Engineer: What is the target?

Analyst: FlgC, a rod protein of the flagellar basal body, from Planctomycetota.

Engineer: The binder is an antibody Fv, numbered sequentially along each chain.

Target sequence: MDPIEISAAGLRAQRARMDLIAANLANGDTTSARTEVRDGEVRHVPFRRKLAVLLEGAGGLPVVTVVEDRSEFRAESRPGHPHASAAGTVLFPNVDPMVEMVDMMAASRAYEANLTAVEVAKSMHQSALRILG

Starting design: VH: DVQLQESGPSLVKPSQTLSLTCSVTGDSVKSGLWSWIRKFPGNRLEYMGYVYGKRNREYNPSLKSRISITRDTSKNQYYLDLNSVTTEDTATYYCANPISDYWGQGTLVTVSA VL: DIVLTQSPATLSVTPGNSVSLSCRASQSVSYALHWYQQKSHESPRLLIKAADIRDSGIPSRFSGSGSGTDFTLSINSVETEDFGMYFCQQSYNSGYTFGGGTKLEIK

Where is the site?

Analyst: It covers the target's strand residues V53, L55 and V63 to E68, neighbouring loops including R70, and helical R12 and L20. Residues without a chain label are the target's. All structures and outcomes here are model predictions, plausible but unverified by measurement.

Engineer: The starting design is our reference. Light-chain A50, in CDR-L2, rests against V63. If I introduce A to I at position 50, does predicted binding go down?

Analyst: Yes, it drops sharply. The model cannot place this variant reliably. Isoleucine's branched side chain probably needs more room than this spot offers.

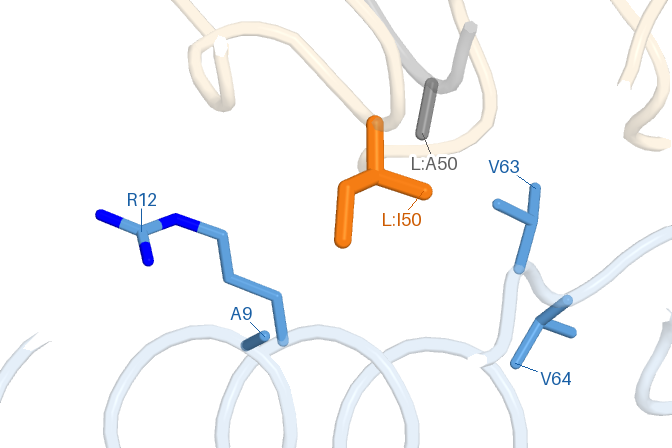
Light-chain A to I at position 50 near A9, R12, V63 and V64, with the old side chain gray, the new one orange and target residues blue. These views use one predicted model apiece and draw its polar contacts as dashes; a bond that most other predictions lack is treated as absent in the text.

Engineer: Heavy-chain L33, in CDR-H1, grazes L55, T65 and V67. Might the variant with L to T at position 33 be expected to bind more poorly?

Analyst: Yes, much poorer binding is expected, with no dependable pose. Despite its faint contacts, leucine may fill this largely hydrophobic space in a way the shorter, polar threonine cannot.

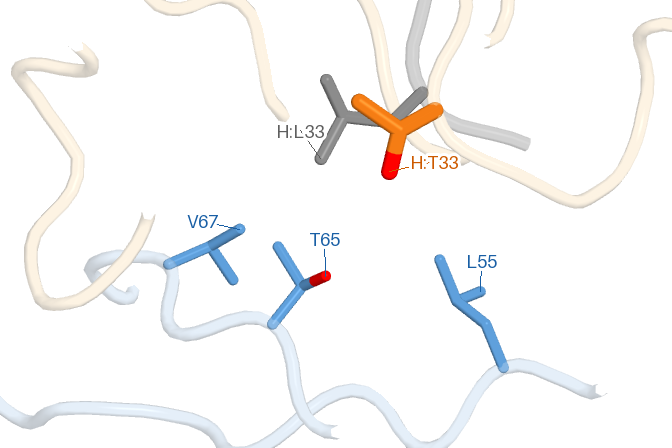
Heavy-chain L to T at position 33, with L55, T65 and V67.

Engineer: Light-chain K49, a framework residue, leans on V63. Would K to Y at position 49 improve on the reference?

Analyst: No, a predicted setback. Tyrosine touches G57, G59, L61 and V63 and hydrogen-bonds to the L61 backbone, while light-chain D55 also reaches that loop. These added contacts don't explain the decline.

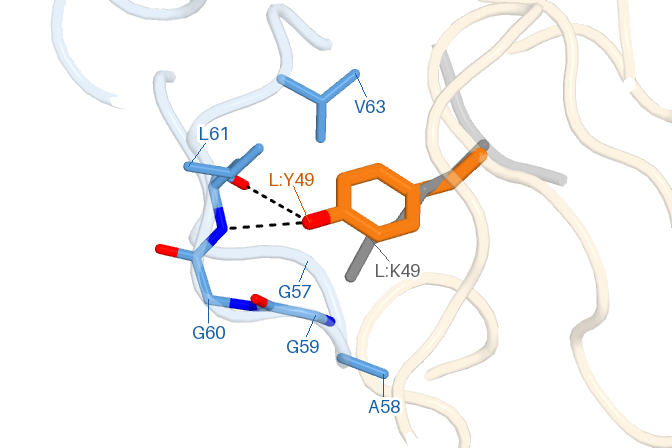
Light-chain K to Y at position 49, with G57 to L61 and V63.

Engineer: Light-chain Y96, in CDR-L3, lies against V66 and hydrogen-bonds to its backbone. Good or bad for binding: Y to F at position 96?

Analyst: Very bad, by prediction, and the binding mode becomes uncertain. A bulky ring without a polar tip probably sits poorly beside backbone groups that need a partner.

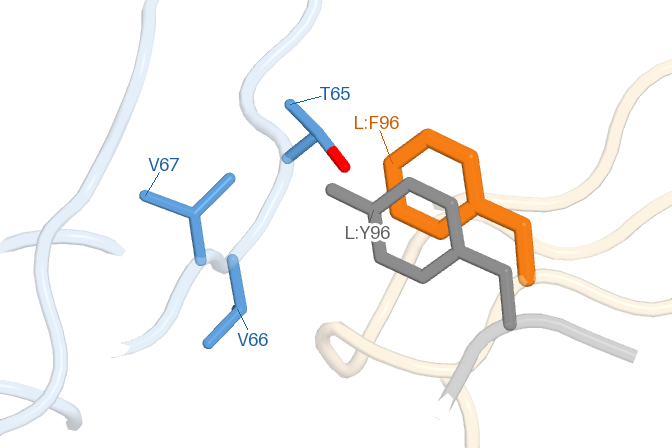
Light-chain Y to F at position 96, with T65, V66 and V67.

Engineer: Light-chain S91, also in CDR-L3, contacts T65 and shares a backbone-to-backbone hydrogen bond with V66. Assume S to N at position 91. Is binding predicted to drop?

Analyst: No, it's predicted to stay level. Asparagine keeps both interactions and adds a hydrogen bond to T65. A compact polar residue seems acceptable, but the reference stays.

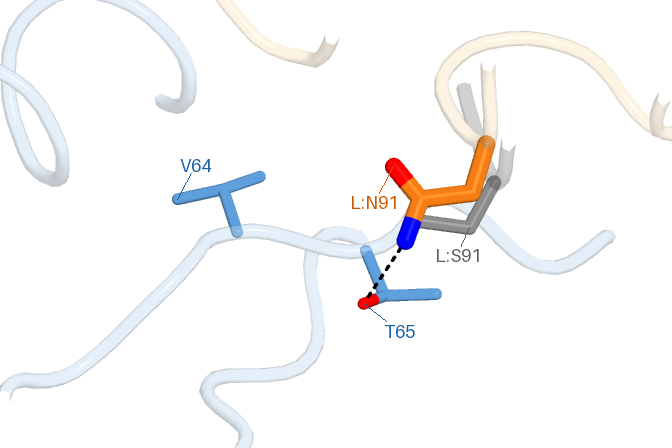
Light-chain S to N at position 91, with V64 and T65.

Engineer: Heavy-chain E58, in CDR-H2, forms a salt bridge with R70 but sits near the like-charged E68. If I introduce E to L at position 58, does binding go down?

Analyst: Yes, it falls steeply in the prediction, and no trustworthy pose emerges. The salt bridge likely outweighs the repulsion, and leucine offers these charged neighbours no partner.

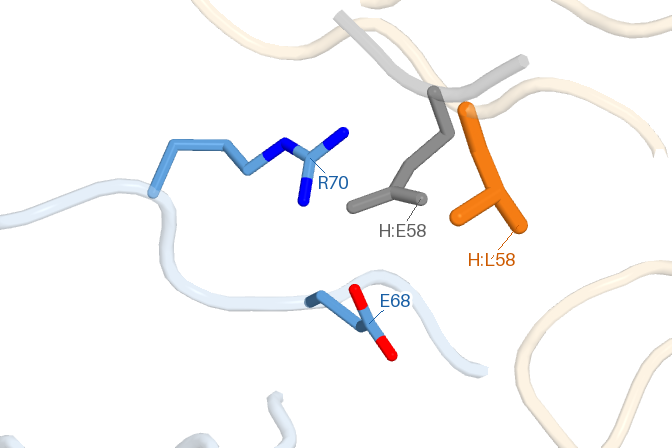
Heavy-chain E to L at position 58, with E68 and R70.

Engineer: Heavy-chain I99, in CDR-H3, nestles against L55 and V63. Might I to E at position 99 be expected to weaken binding?

Analyst: No; it should bind better, and this becomes the reference. Glutamate keeps L55 and releases V63. Light-chain K49 gains a hydrogen bond to the L61 backbone, and the light-chain A50 backbone gains one to R12. Heavy-chain K64 leaves the like-charged R34, though light-chain S94 loses its bond to E68. The benefit may come from the interface resettling.

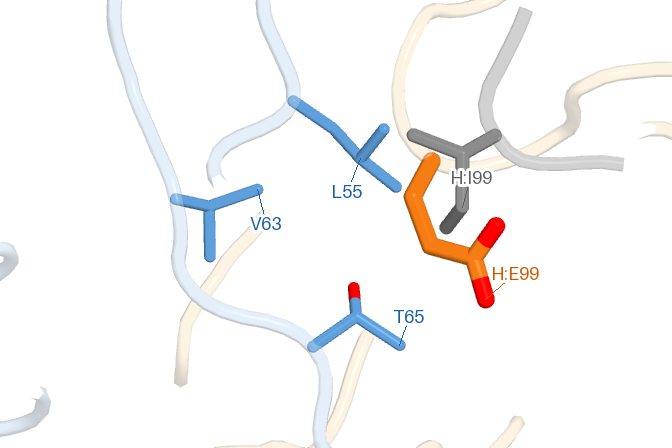
Heavy-chain I to E at position 99, with L55, V63 and T65.

Engineer: Light-chain Y31, in CDR-L1, rests on R12. Would swapping the reference for Y to T at position 31 improve our hit?

Analyst: Yes, a predicted improvement, and it is carried forward. Threonine makes no lasting target contact, but light-chain I53 now meets R12, and light-chain S91 and S94 hydrogen-bond to T65 and E68 respectively. Removing the ring perhaps lets these residues settle closer.

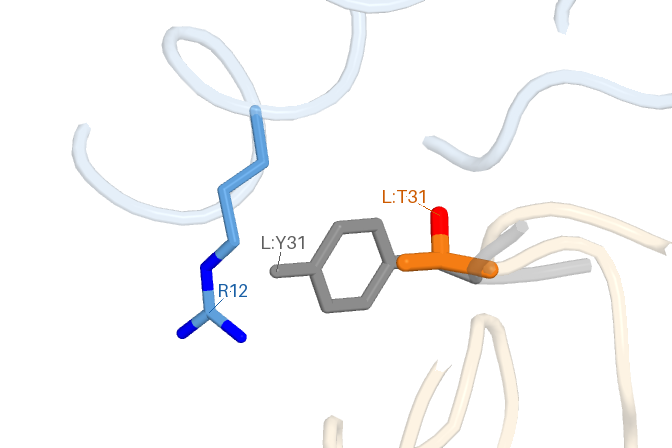
Light-chain Y to T at position 31, with R12.

Engineer: Heavy-chain Y52, in CDR-H2, covers V53 and V67. Good or bad for binding: Y to F at position 52?

Analyst: Predicted to be very bad. Phenylalanine keeps V53 but loses V67, and light-chain S94 again loses its bond to E68. The hydroxyl may help position the ring, though these contacts hardly explain so large a loss.

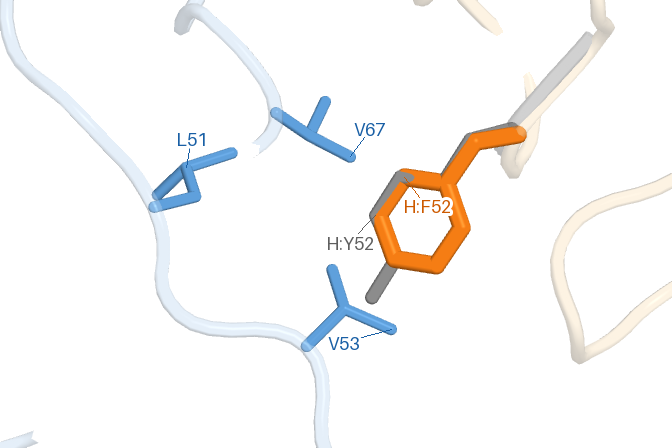
Heavy-chain Y to F at position 52, with L51, V53 and V67.

Engineer: Heavy-chain R55, in the same loop, only brushes D69, R70 and S71. Assume R to N at position 55. Is binding predicted to drop?

Analyst: No, it's predicted to stay level, so the reference stands. Asparagine just skims R70. This peripheral position probably contributes little with either residue.

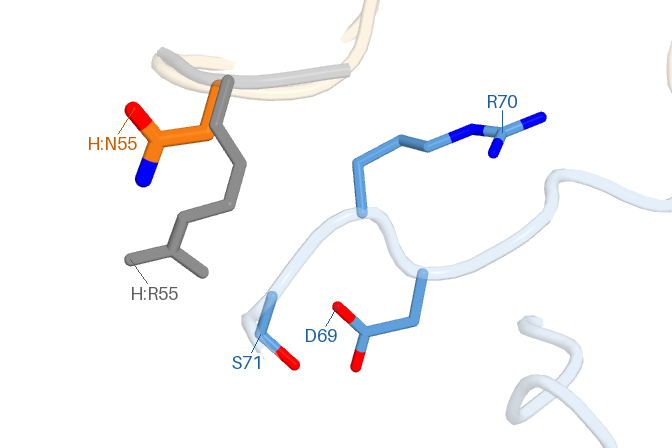
Heavy-chain R to N at position 55, with D69, R70 and S71.

Engineer: Light-chain Y96 now hydrogen-bonds to T65 as well as holding V66. If I introduce Y to Q at position 96, does predicted binding go down?

Analyst: No, it holds steady, and we keep tyrosine. Glutamine only grazes T65. Heavy-chain E99 gains a hydrogen bond to T65 as light-chain S91 loses one, and light-chain contacts with V63 and V66 thin out. Given phenylalanine's result, polarity may matter more than the ring, although the reference has since changed.

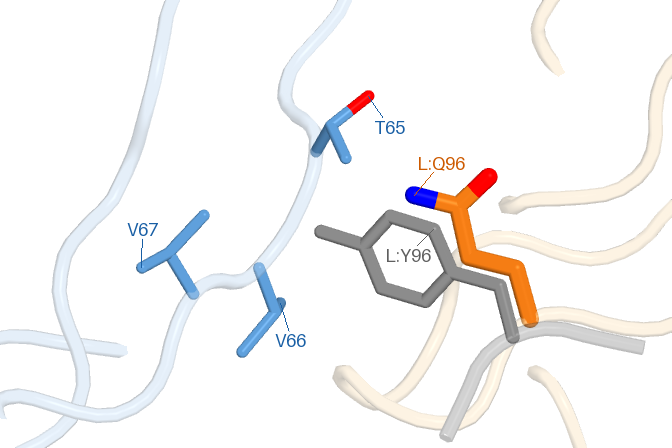
Light-chain Y to Q at position 96, with T65, V66 and V67.

Engineer: Heavy-chain Y102, in CDR-H3, lies against G57. Might the variant with Y to T at position 102 be expected to bind more poorly?

Analyst: Yes, far poorer binding is expected, and the model finds no convincing placement. Glycine leaves the backbone exposed, and a broad ring can probably cover it where threonine falls short.

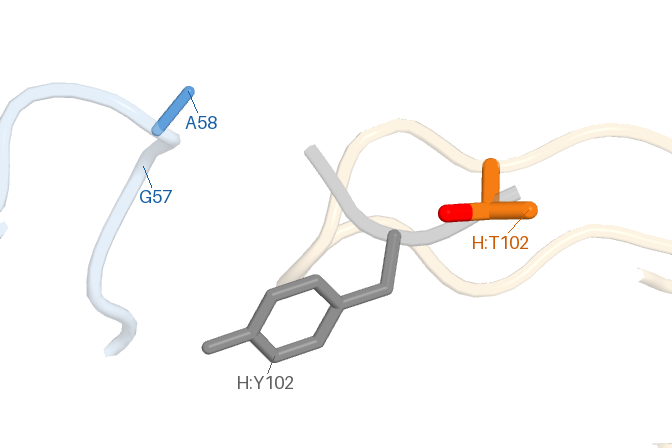
Heavy-chain Y to T at position 102, with G57 and A58.

Engineer: Take that same ring on G57. Would heavy-chain Y to N at position 102 improve on the reference?

Analyst: No, a large predicted setback, again without a reliable pose. Both smaller polar residues fare badly, suggesting that tyrosine's reach and flat surface matter.

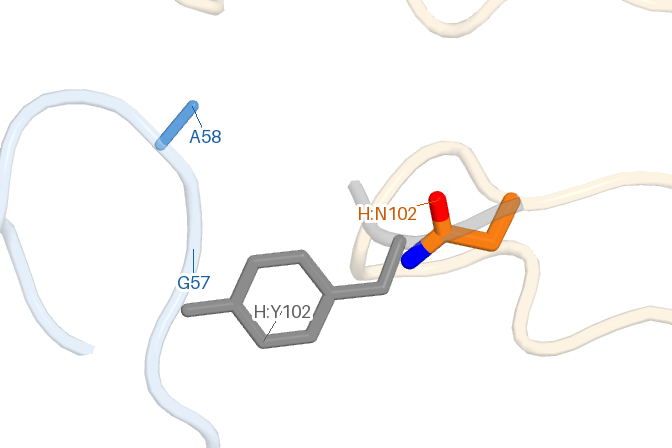
Heavy-chain Y to N at position 102, with G57 and A58.

Engineer: Light-chain S91 currently touches and hydrogen-bonds to T65, and pairs with the V66 backbone. Good or bad for binding: S to P at position 91?

Analyst: Very bad, the model predicts, leaving the pose unresolved. Proline has neither a backbone NH nor a polar side chain, and its rigidity may distort the pairing with the strand.

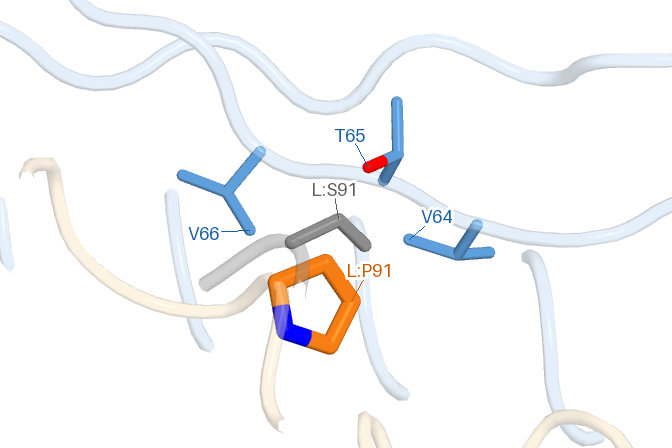
Light-chain S to P at position 91, with V64, T65 and V66.

Engineer: Light-chain A32, in CDR-L1, scarcely reaches V64. Assume A to Y at position 32. Is binding predicted to drop?

Analyst: No, it's predicted to rise, making this the reference. Tyrosine lies across V64 and V66, probably filling an empty hydrophobic space. Heavy-chain E99 gains contact with T65, and heavy-chain S100 bonds to the E56 backbone as light-chain K49 lets go of it. Light-chain A50 loses V63, and light-chain S91 loses a bond to T65.

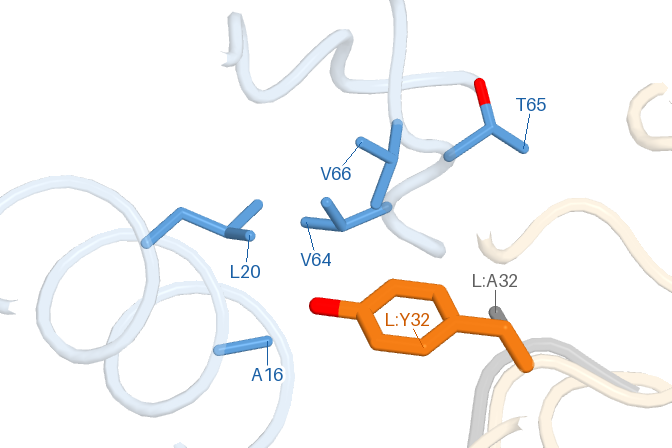
Light-chain A to Y at position 32, with A16, L20, V64, T65 and V66.

Engineer: Heavy-chain L33 still only grazes L55, T65 and V67. If I introduce L to F at position 33, does predicted binding go down?

Analyst: Yes, it drops heavily. Phenylalanine presses on T65 and V67, and the light chain gains hydrogen bonds to A16 and T65. However, heavy-chain N56 loses V67 and its bond to the R70 backbone, and heavy-chain E99 loses L55. The ring probably displaces its neighbours; with threonine also disfavored, leucine's size and shape seem to matter.

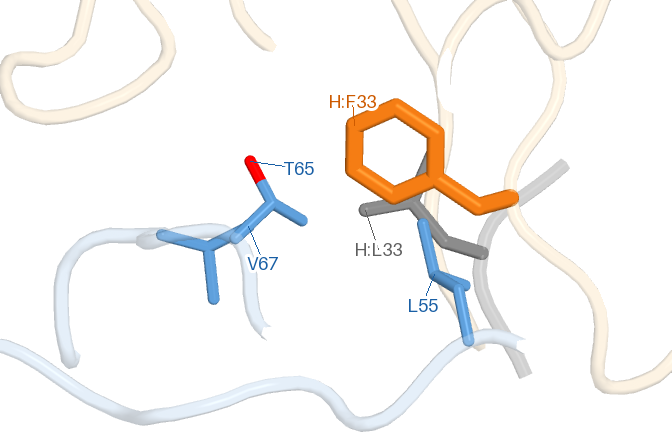
Heavy-chain L to F at position 33, with L55, T65 and V67.

Engineer: Light-chain S91 retains its T65 contact and its backbone pairing with V66. Might S to L at position 91 be expected to weaken binding?

Analyst: Yes, much poorer binding is expected, with no credible pose. Since asparagine is tolerated at a similar size, leucine's nonpolar side chain probably suits this hydrogen-bonding spot poorly.

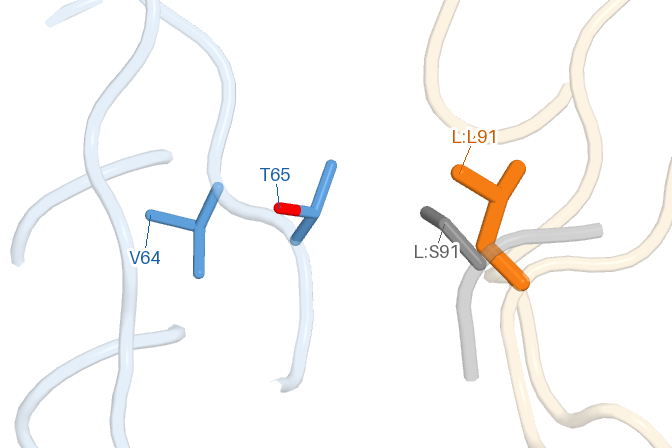
Light-chain S to L at position 91, with V64 and T65, the variant overlaid on the earlier design's pose.

Engineer: Which design is best overall?

Analyst: The one carrying three mutations: heavy-chain I to E at position 99, light-chain Y to T at position 31 and light-chain A to Y at position 32. It is predicted to bind far better than the start, with a confidently modelled interface.

Final design: VH: DVQLQESGPSLVKPSQTLSLTCSVTGDSVKSGLWSWIRKFPGNRLEYMGYVYGKRNREYNPSLKSRISITRDTSKNQYYLDLNSVTTEDTATYYCANPESDYWGQGTLVTVSA VL: DIVLTQSPATLSVTPGNSVSLSCRASQSVSTYLHWYQQKSHESPRLLIKAADIRDSGIPSRFSGSGSGTDFTLSINSVETEDFGMYFCQQSYNSGYTFGGGTKLEIK

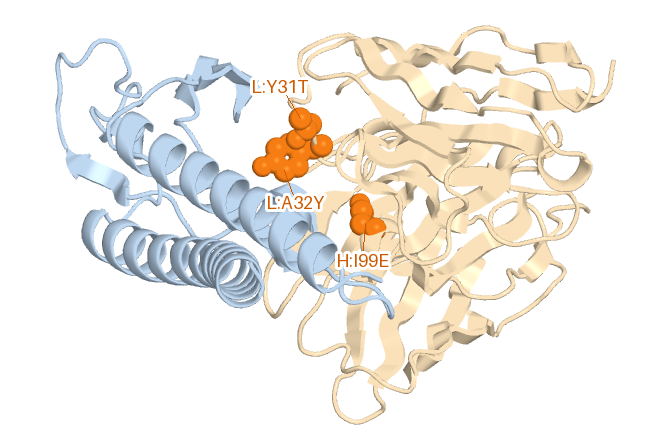
The whole final complex, target pale blue and binder pale orange, with side chains that differ from the start as orange spheres.

Engineer: What does this target want from a binder?

Analyst: The predictions favor tyrosines over its exposed valines and glycine loop: light-chain Y32 on V64 and V66, heavy-chain Y52 on V53 and V67, and heavy-chain Y102 on G57. Along T65 and V66 they favor polar residues, with serine or asparagine at light-chain position 91 and tyrosine or glutamine at light-chain position 96. The target's arginines pair with acids, R70 with heavy-chain E58 and R12 with light-chain D52. Glutamate is preferred to isoleucine at heavy-chain position 99, and threonine to tyrosine at light-chain position 31.

They disfavor added bulk at light-chain positions 49 and 50, a smaller polar or larger aromatic replacement for heavy-chain L33, shrinking heavy-chain Y102, and nonpolar substitutes at heavy-chain positions 52 and 58 or light-chain positions 91 and 96.